Designing a small helical binder for an EthD domain-containing protein

How does a small protein hold on to a surface where nonpolar and charged side chains lie close together? Covering the nonpolar ones releases water and favors association, but covering a charge is costly unless the binder supplies a partner. The binder must do both while keeping its own fold.

The target is an EthD domain-containing protein from Sphingobium, possibly a single domain of it: MKKMIVFLKKKKGMSFEDFRDHYENVHVPLCGERIGHLIQDFRRYYPQNLNNLYHGRPDADASYDDGTSYDAIAVYTIKSEEALAELVRIGQDVEFQRLITQDEERFCDRAATREGVADEFTGLGING

The starting design is a 93-residue minibinder: MKEKYKKLENNEEAGLVAYRLSKLIVVYGPFVSPAILKLALEQIKKILSSFPKEDVKIAKEVAKEIVKDKLKEDIPENYKEFLKEVLKILEEK

Backbone model:
Amino acid sequence: MKKMIVFLKKKKGMSFEDFRDHYENVHVPLCGERIGHLIQDFRRYYPQNLNNLYHGRPDADASYDDGTSYDAIAVYTIKSEEALAELVRIGQDVEFQRLITQDEERFCDRAATREGVADEFTGLGING
Amino acid sequence: MKEKYKKLENNEEAGLVAYRLSKLIVVYGPFVSPAILKLALEQIKKILSSFPKEDVKIAKEVAKEIVKDKLKEDIPENYKEFLKEVLKILEEK
């Protein structure tokens, strides 16, 4: 199953709490009013204390941060292919794009934020 | 690449057109559904005909670089075919 996934970086100079509060209380409801009927599920994750994975490398530094960390991860499930087609059309509407983009500029570093499509796998892969 | 985005630094309107194109190309294209790919191609053509020619010219160059970079990646064949069609459209006058 394919999902939309977004990696967000907060606006420079903004506190994490202000970033999270804006996303949850302003941006998410704004999107929901216009495209919520197309979305089956919309999850937001706010990573904390990200570290490099330490796999026994002698030179590994678990505290290393090369400046590519993200402040939020969002995962969308679209209800159907028909809903995805409608989302594509709405996303190209000039007024919708302006509204969403203007709000993103209030809390998000849009140049550093990434979005794409992901395959979702679930379960533990255990068979009896 | 950094260079493909430098053309947008002092042209906010061209940046918005490039953003529209890039979303169709790299966000929706990877779904690789025939219906979505057809819609994306139709929307790309609409963008190229609906915005001021100066902004479209700049945005087309950015979009071409995005497509060429994506074609260098190991990607599914039907997404590759979509990208080749997009590139053909972007190279039309």
């Amino acid at each position: 199953m394919k999902k939309m996934i977004v990696f967000l970086k907060k606006k420079k100079g903004m506190s994490f709490e202000d970033f999270r509060d804006h996303y949850e209380n302003v941006h998410v409801p704004l999107c929901g009013e216009r495209i919520g009927h197309l979305i089956q599920d919309f999850r937001r994750y706010y990573p904390q204390n990200l570290n490099n994975l330490y796999h026994g490398r002698p030179d590994a530094d678990a505290s290393y941060d090369d400046g590519t960390s993200y402040d939020a991860i969002a995962v969308y499930t679209i209800k159907s292919e028909e809903a995805l087609a409608e989302l594509v059309r709405i996303g190209q509407d000039v007024e919708f794009q302006r509204l969403i983009t203007q709000d993103e500029e209030r809390f998000c570093d849009r140049a550093a934020t990434r979005e794409g499509v992901a395959d979702e796998f679930t379960g533990l892969g255990i068979n009896g | 690449m950094k260079e493909k985005y430098k053309k947008l630094e002092n042209n906010e309107e061209a940046g918005l057109v490039a953003y529209r194109l890039s979303k169709l190309i790299v966000v929706y294209g990877p779904f690789v559904s025939p219906a979505i790919l057809k819609l994306a191609l139709e929307q790309i053509k609409k963008i190229l005909s609906s915005f001021p020619k100066e902004d479209v010219k700049i945005a087309k160059e950015v979009a071409k670089e995005i497509v060429k970079d994506k074609l260098k990646e190991d990607i599914p064949e039907n997404y590759k075919e979509f990208l080749k069609e997009v590139l053909k459209i972007l190279e039309e006058k």

Every structure and binding effect here is computed, and none is measured. Each step mutates the binder and is compared with the working design, the best so far. The starting design has no reliably predicted placement on the target, so its contacts are unknown.

Step 1. What happens when I becomes L at position 36, in the binder's second helix? Result: The swap gives a predicted loss, and the placement stays uncertain. The two side chains are equal in size, so the branching of isoleucine may matter.

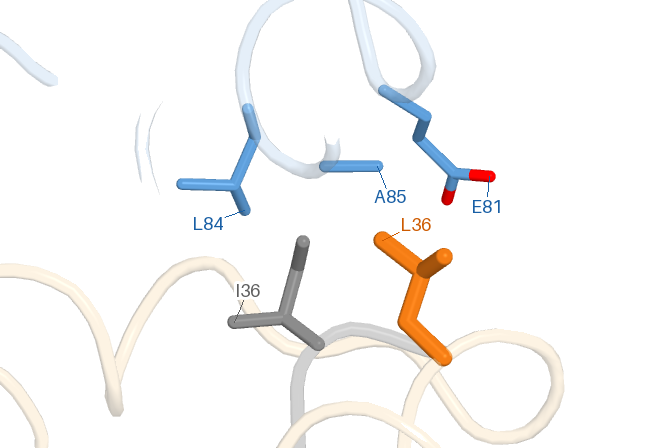
I to L at position 36 near target E81, L84 and A85, with the old side chain gray, the new one orange and target residues blue. Dashes in these pictures mark polar contacts in a single prediction; the text counts only contacts that most of the models share.

Step 2. What about I to A at the same position? Result: This too is a predicted loss, again without a dependable pose. Taken with step 1, it suggests that both the bulk and the shape of I36 are useful.

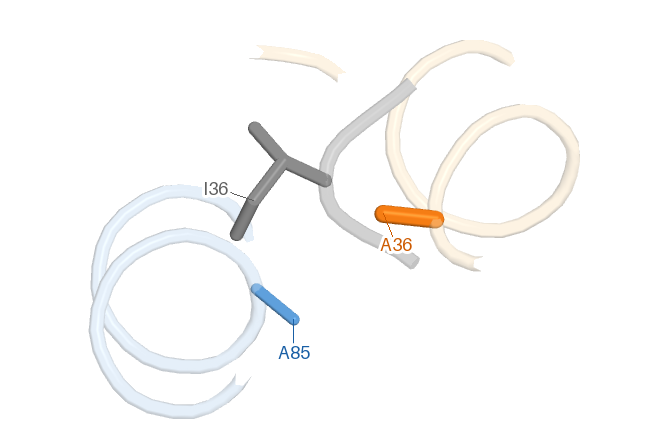
I to A at position 36 near target A85, with the old binder overlaid on the new pose.

Step 3. Does N to E at position 10, which puts a negative charge in the first helix, make a difference? Result: Predicted binding is about the same, and N10 stays. E10 has no lasting contact with the target, which may explain the indifference.

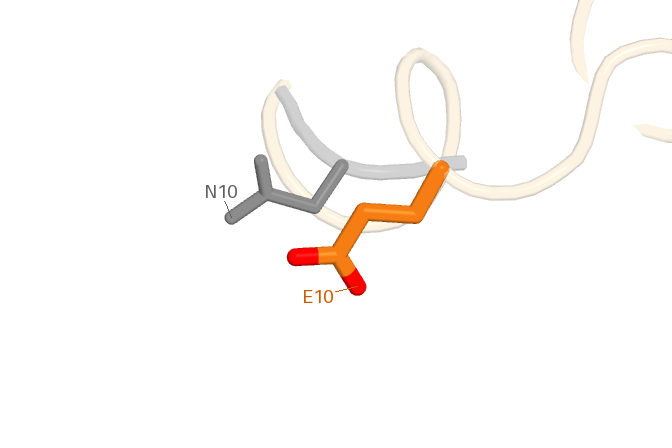
N to E at position 10, with no target residue near enough to draw.

Step 4. How does L to E at position 24, also in the first helix, fare? Result: A loss is predicted. The pose remains unsettled, so no contact explains it, although a charge would be costly if this leucine is normally shielded from water.

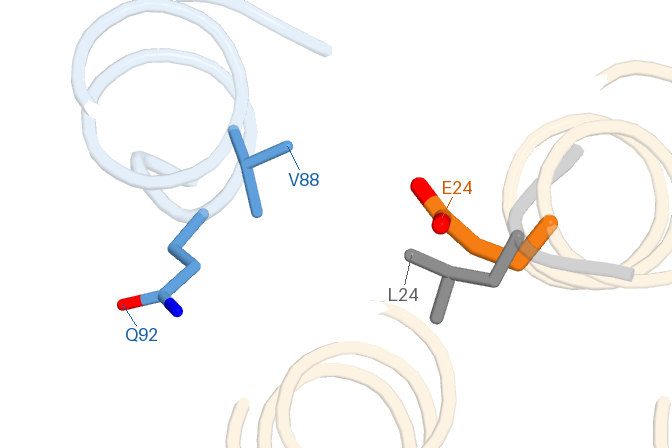
L to E at position 24, with target V88 and Q92.

Step 5. What does a ring hydroxyl do, with F to Y at position 51 in a binder loop? Result: The prediction hardly moves, and F51 is retained. The placement is still unresolved, so this says little about the hydroxyl's surroundings.

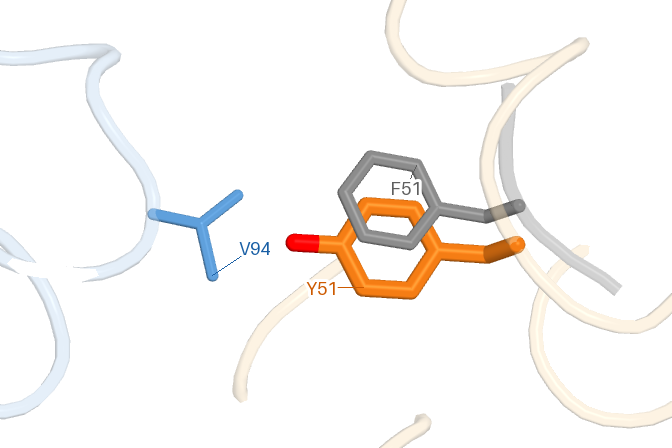
F to Y at position 51, with target V94.

Step 6. What follows from Y to R at position 19 and Y to L at position 28, in the first helix, together with I to T at position 47 in the second? Result: The combination brings a predicted loss and no trustworthy pose. Two aromatic rings and a nonpolar side chain go at once, so no single mutation can be blamed.

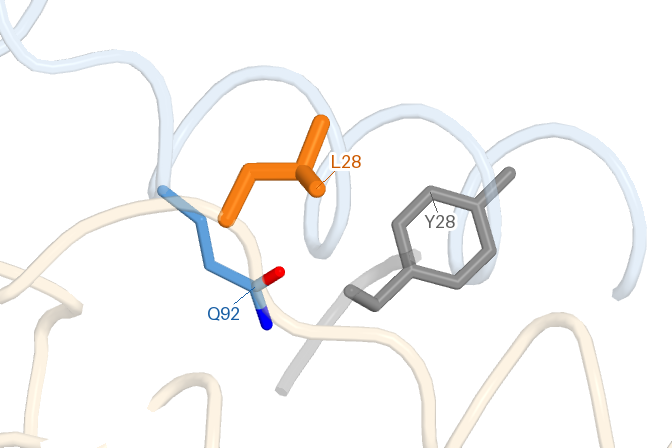
Y to L at position 28 near target Q92, with the old binder overlaid on the new pose.

Step 7. Suppose the first helix takes K to I at position 23 and L to R at position 24, while the second takes L to I at position 39: what then? Result: The prediction is a loss, with the placement still in doubt. As in step 4, a charge at position 24 accompanies a loss, but the other mutations could be responsible.

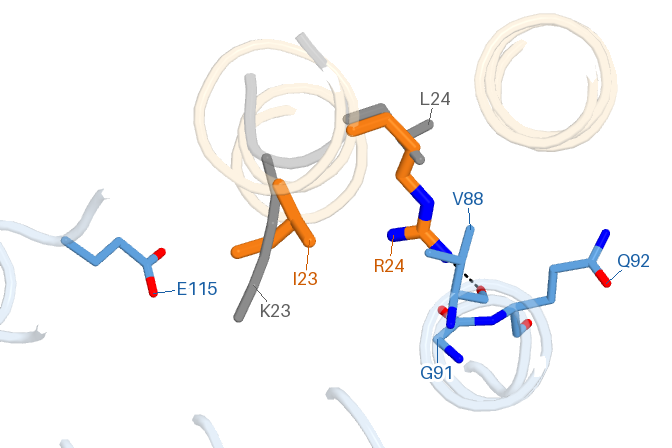
L to R at position 24 and K to I at position 23, with target V88, G91, Q92 and E115.

Step 8. How does the first helix respond to F to L at position 31, a smaller nonpolar side chain? Result: Predicted binding is essentially unchanged, and the working design is still the starting one. Without a settled pose, this is weak evidence that the ring is dispensable.

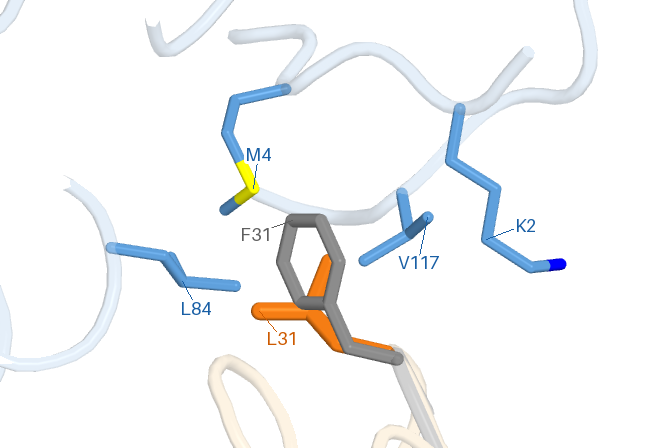
F to L at position 31, with target K2, M4, L84 and V117.

Step 9. What comes of P to G at position 30, one residue earlier in that helix? Result: The predicted gain is large, and G30 enters the working design. The binder now has a well-defined pose, in which G30 only grazes target K2 and V117. Such light contact seems too little to explain the gain. More likely, proline's rigid ring constrains the helix or crowds the target, and removing it lets neighboring side chains settle.

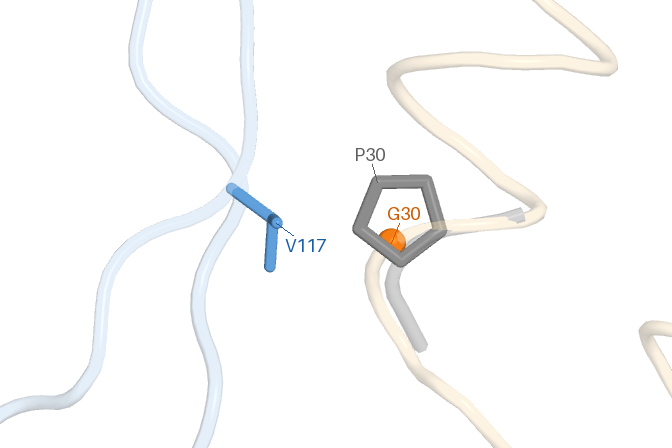
P to G at position 30, with target V117.

Step 10. Binder Y19 lies against target E115 and hydrogen-bonds to it. What does Y to N at position 19 do? Result: It causes a large predicted loss. N19 keeps no steady contact, and the binder adopts a different pose. Asparagine can also donate hydrogen bonds, but it is probably too short to reach the glutamate.

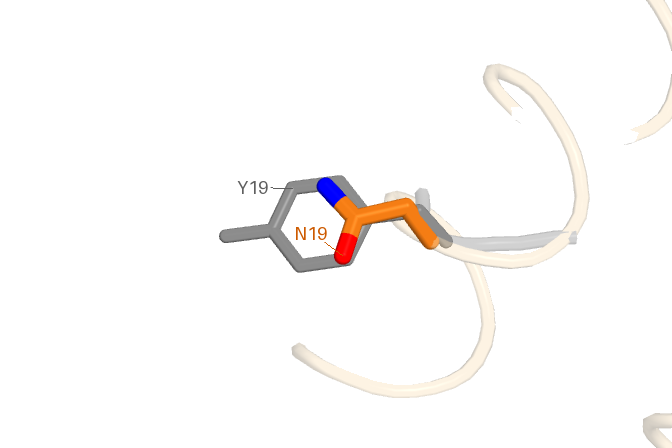
Y to N at position 19, with the old binder overlaid on the new pose and no target residue near enough to draw.

Step 11. In the first helix, R20 rests against target Q92 and Q97 and hydrogen-bonds to the Q92 backbone. What is the effect of R to M at position 20? Result: A predicted gain carries M20 into the working design. It keeps the packing against Q92 and Q97 without the hydrogen bond, while binder L16 now meets target R98 and binder I47 meets target Q92. A flexible, uncharged side chain may fit more snugly and spare the cost of partly burying a charge.

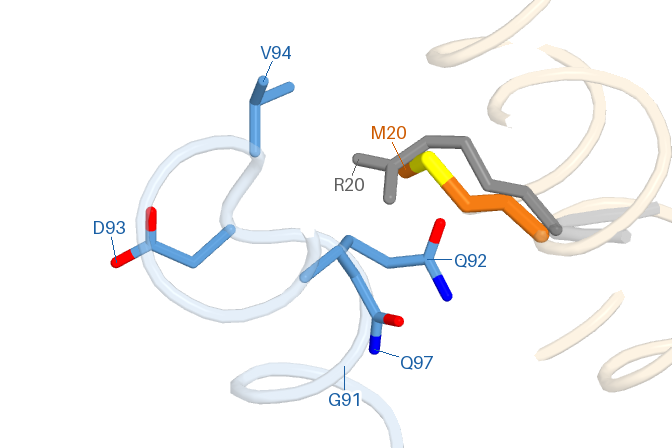
R to M at position 20, with target G91, Q92, D93, V94 and Q97.

Step 12. Binder K23 lies along target E115 and forms a salt bridge with it, V27 contacts target M4, E115 and G116, and F31 covers target K2, M4, L84 and V117. What happens with K to L at position 23, V to I at position 27 and F to L at position 31? Result: Together they give a large predicted loss. L23 merely brushes target Q97 and E115, I27 keeps only E115, and L31 keeps only L84 and V117. Binder Y19 also loses its packing against E115, and binder Y28 loses target M4 and L87. The missing salt bridge and the exposure of M4 are plausible causes, though the mutations cannot be separated.

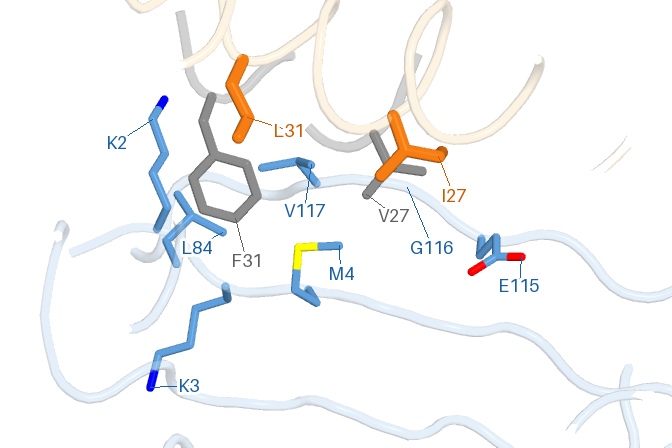
F to L at position 31 and V to I at position 27, with target K2, K3, M4, L84, E115, G116 and V117.

Step 13. Return to binder Y19, with its ring and hydrogen bond at target E115. What does Y to R at position 19 bring? Result: The prediction stays about level, so Y19 remains. R19 forms salt bridges with target E104 and E115 but comes close to the positive target R110. Arginine has the reach that asparagine lacks, yet repulsion and the lost ring packing may offset its new pairings.

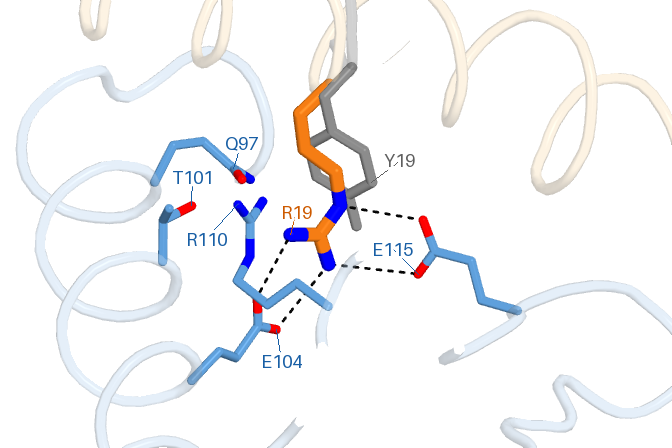
Y to R at position 19, with target Q97, T101, E104, R110 and E115.

Step 14. Binder F31 covers target K2, M4, L84 and V117, L39 sits against target A85, V88 and R89, and F51 touches target V94. How does the design take F to T at position 31, L to W at position 39 and F to V at position 51? Result: A large loss is predicted, and the pose becomes uncertain again. Shrinking two rings while enlarging a leucine probably spoils the fit, but the share of each is unknown.

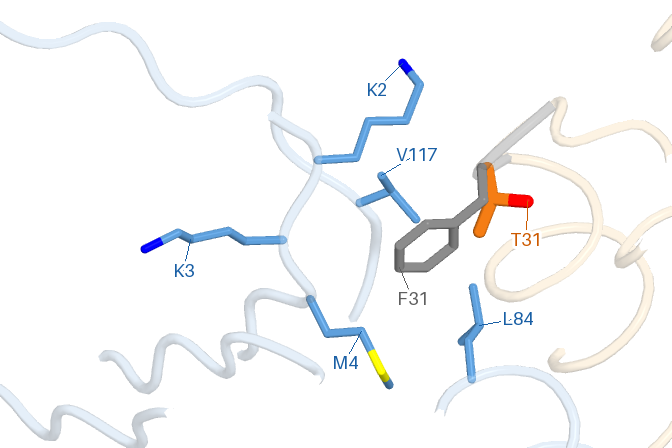
F to T at position 31 near target K2, K3, M4, L84 and V117, with the variant overlaid on the earlier design's pose.

Step 15. Binder I47 leans on target Q92. What does I to T at position 47 do by itself? Result: There is no appreciable predicted change, and the working design keeps I47. T47 hydrogen-bonds to Q92, apparently an even trade for the packing.

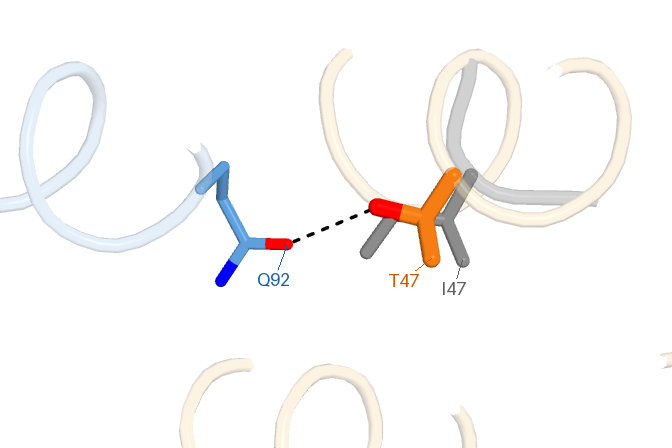
I to T at position 47, with target Q92.

Step 16. Binder V17, in the first helix, has no steady target contact. In the second, A35 grazes target E81 and I47 leans on target Q92. What about V to A at position 17, A to E at position 35 and I to T at position 47? Result: The set yields a predicted gain, and all three join the working design. A17 and E35 make no lasting contact, T47 only skims Q92, and binder M20 gains target V94. These contacts do not clearly explain the gain. Since T47 alone changes little, one or both of the others probably contribute, perhaps through the binder's own fold.

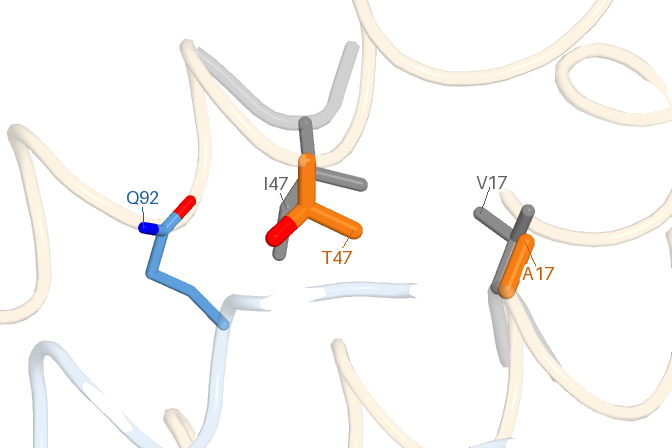
I to T at position 47 and V to A at position 17, with target Q92.

Step 17. Binder V27 contacts target M4, E115 and G116, G30 grazes target K2 and V117, and S33, in the loop between the helices, hydrogen-bonds to target E81. What follows from V to K at position 27, G to W at position 30 and S to H at position 33? Result: The outcome is a large predicted loss. K27 touches target M4, hydrogen-bonds to Y76 and forms a salt bridge with E115. W30 rests on V117, and H33 lies against E81, keeping the hydrogen bond. However, binder Y19 gives up E115 for target T101, and binder Y28 loses M4. The larger side chains may displace the helix from better contacts, though none is tested alone.

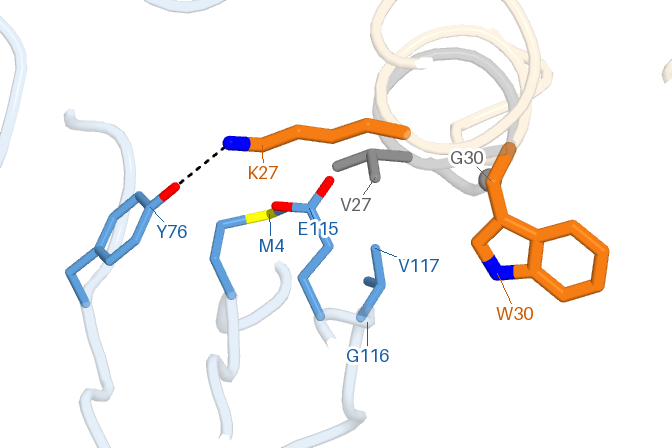
V to K at position 27 and G to W at position 30, with target M4, Y76, E115, G116 and V117.

Step 18. Binder Y28 fits against target M4, L84, L87 and V88. What does a larger ring do, with Y to W at position 28? Result: Predicted binding holds about steady, and Y28 stays. W28 reaches the same residues, while binder V27 loses target G116. The patch seems to tolerate extra bulk without rewarding it.

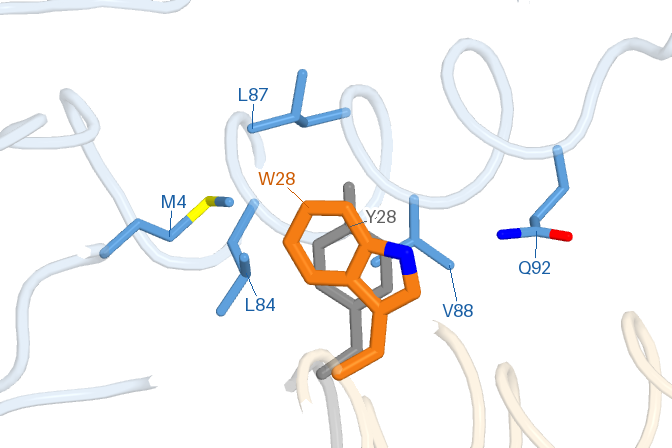
Y to W at position 28, with target M4, L84, L87, V88 and Q92.

The best design is the one from step 16, a large predicted gain over the start with a confidently modelled interface. It carries A17, M20, G30, E35 and T47: MKEKYKKLENNEEAGLAAYMLSKLIVVYGGFVSPEILKLALEQIKKTLSSFPKEDVKIAKEVAKEIVKDKLKEDIPENYKEFLKEVLKILEEK

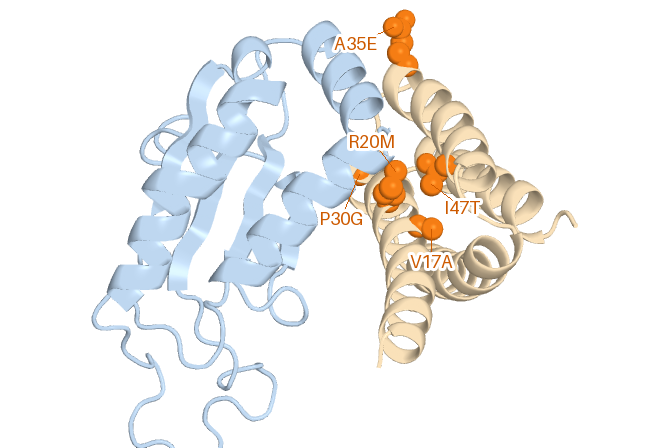
The final complex, with the target pale blue, the binder pale orange and side chains that differ from the start as orange spheres.

What, then, does this target want? The predictions favor nonpolar cover for target M4, L84, L87, V88 and V117, supplied by a compact V27 and aromatic rings at binder positions 28 and 31. Binder I36 and L39 extend that cover along the target helix from E81 to R89, with isoleucine preferred to leucine or alanine at 36. Glycine in place of proline at binder position 30 gives the largest predicted gain of any step.

Around this core, the predictions favor a long hydrogen-bond donor at binder position 19, tyrosine or arginine, for target E115, which binder K23 also pairs with. They prefer uncharged methionine to arginine at position 20, against target Q92, V94 and Q97. The model adds contacts whose separate worth is not established: binder E13 with target R98, L16 with Q97 and R98, S33 with E81, Q43 with Q92, and F51 with V94.

The predictions argue against a short side chain at binder position 19, proline at 30 and glutamate at 24. Less certainly, because the evidence comes from combined mutations, they discourage removing the charge at 23, shrinking 31 and crowding 27 and 30. Above all, they favor preserving the fit of the first helix over adding salt bridges or hydrogen bonds for their own sake.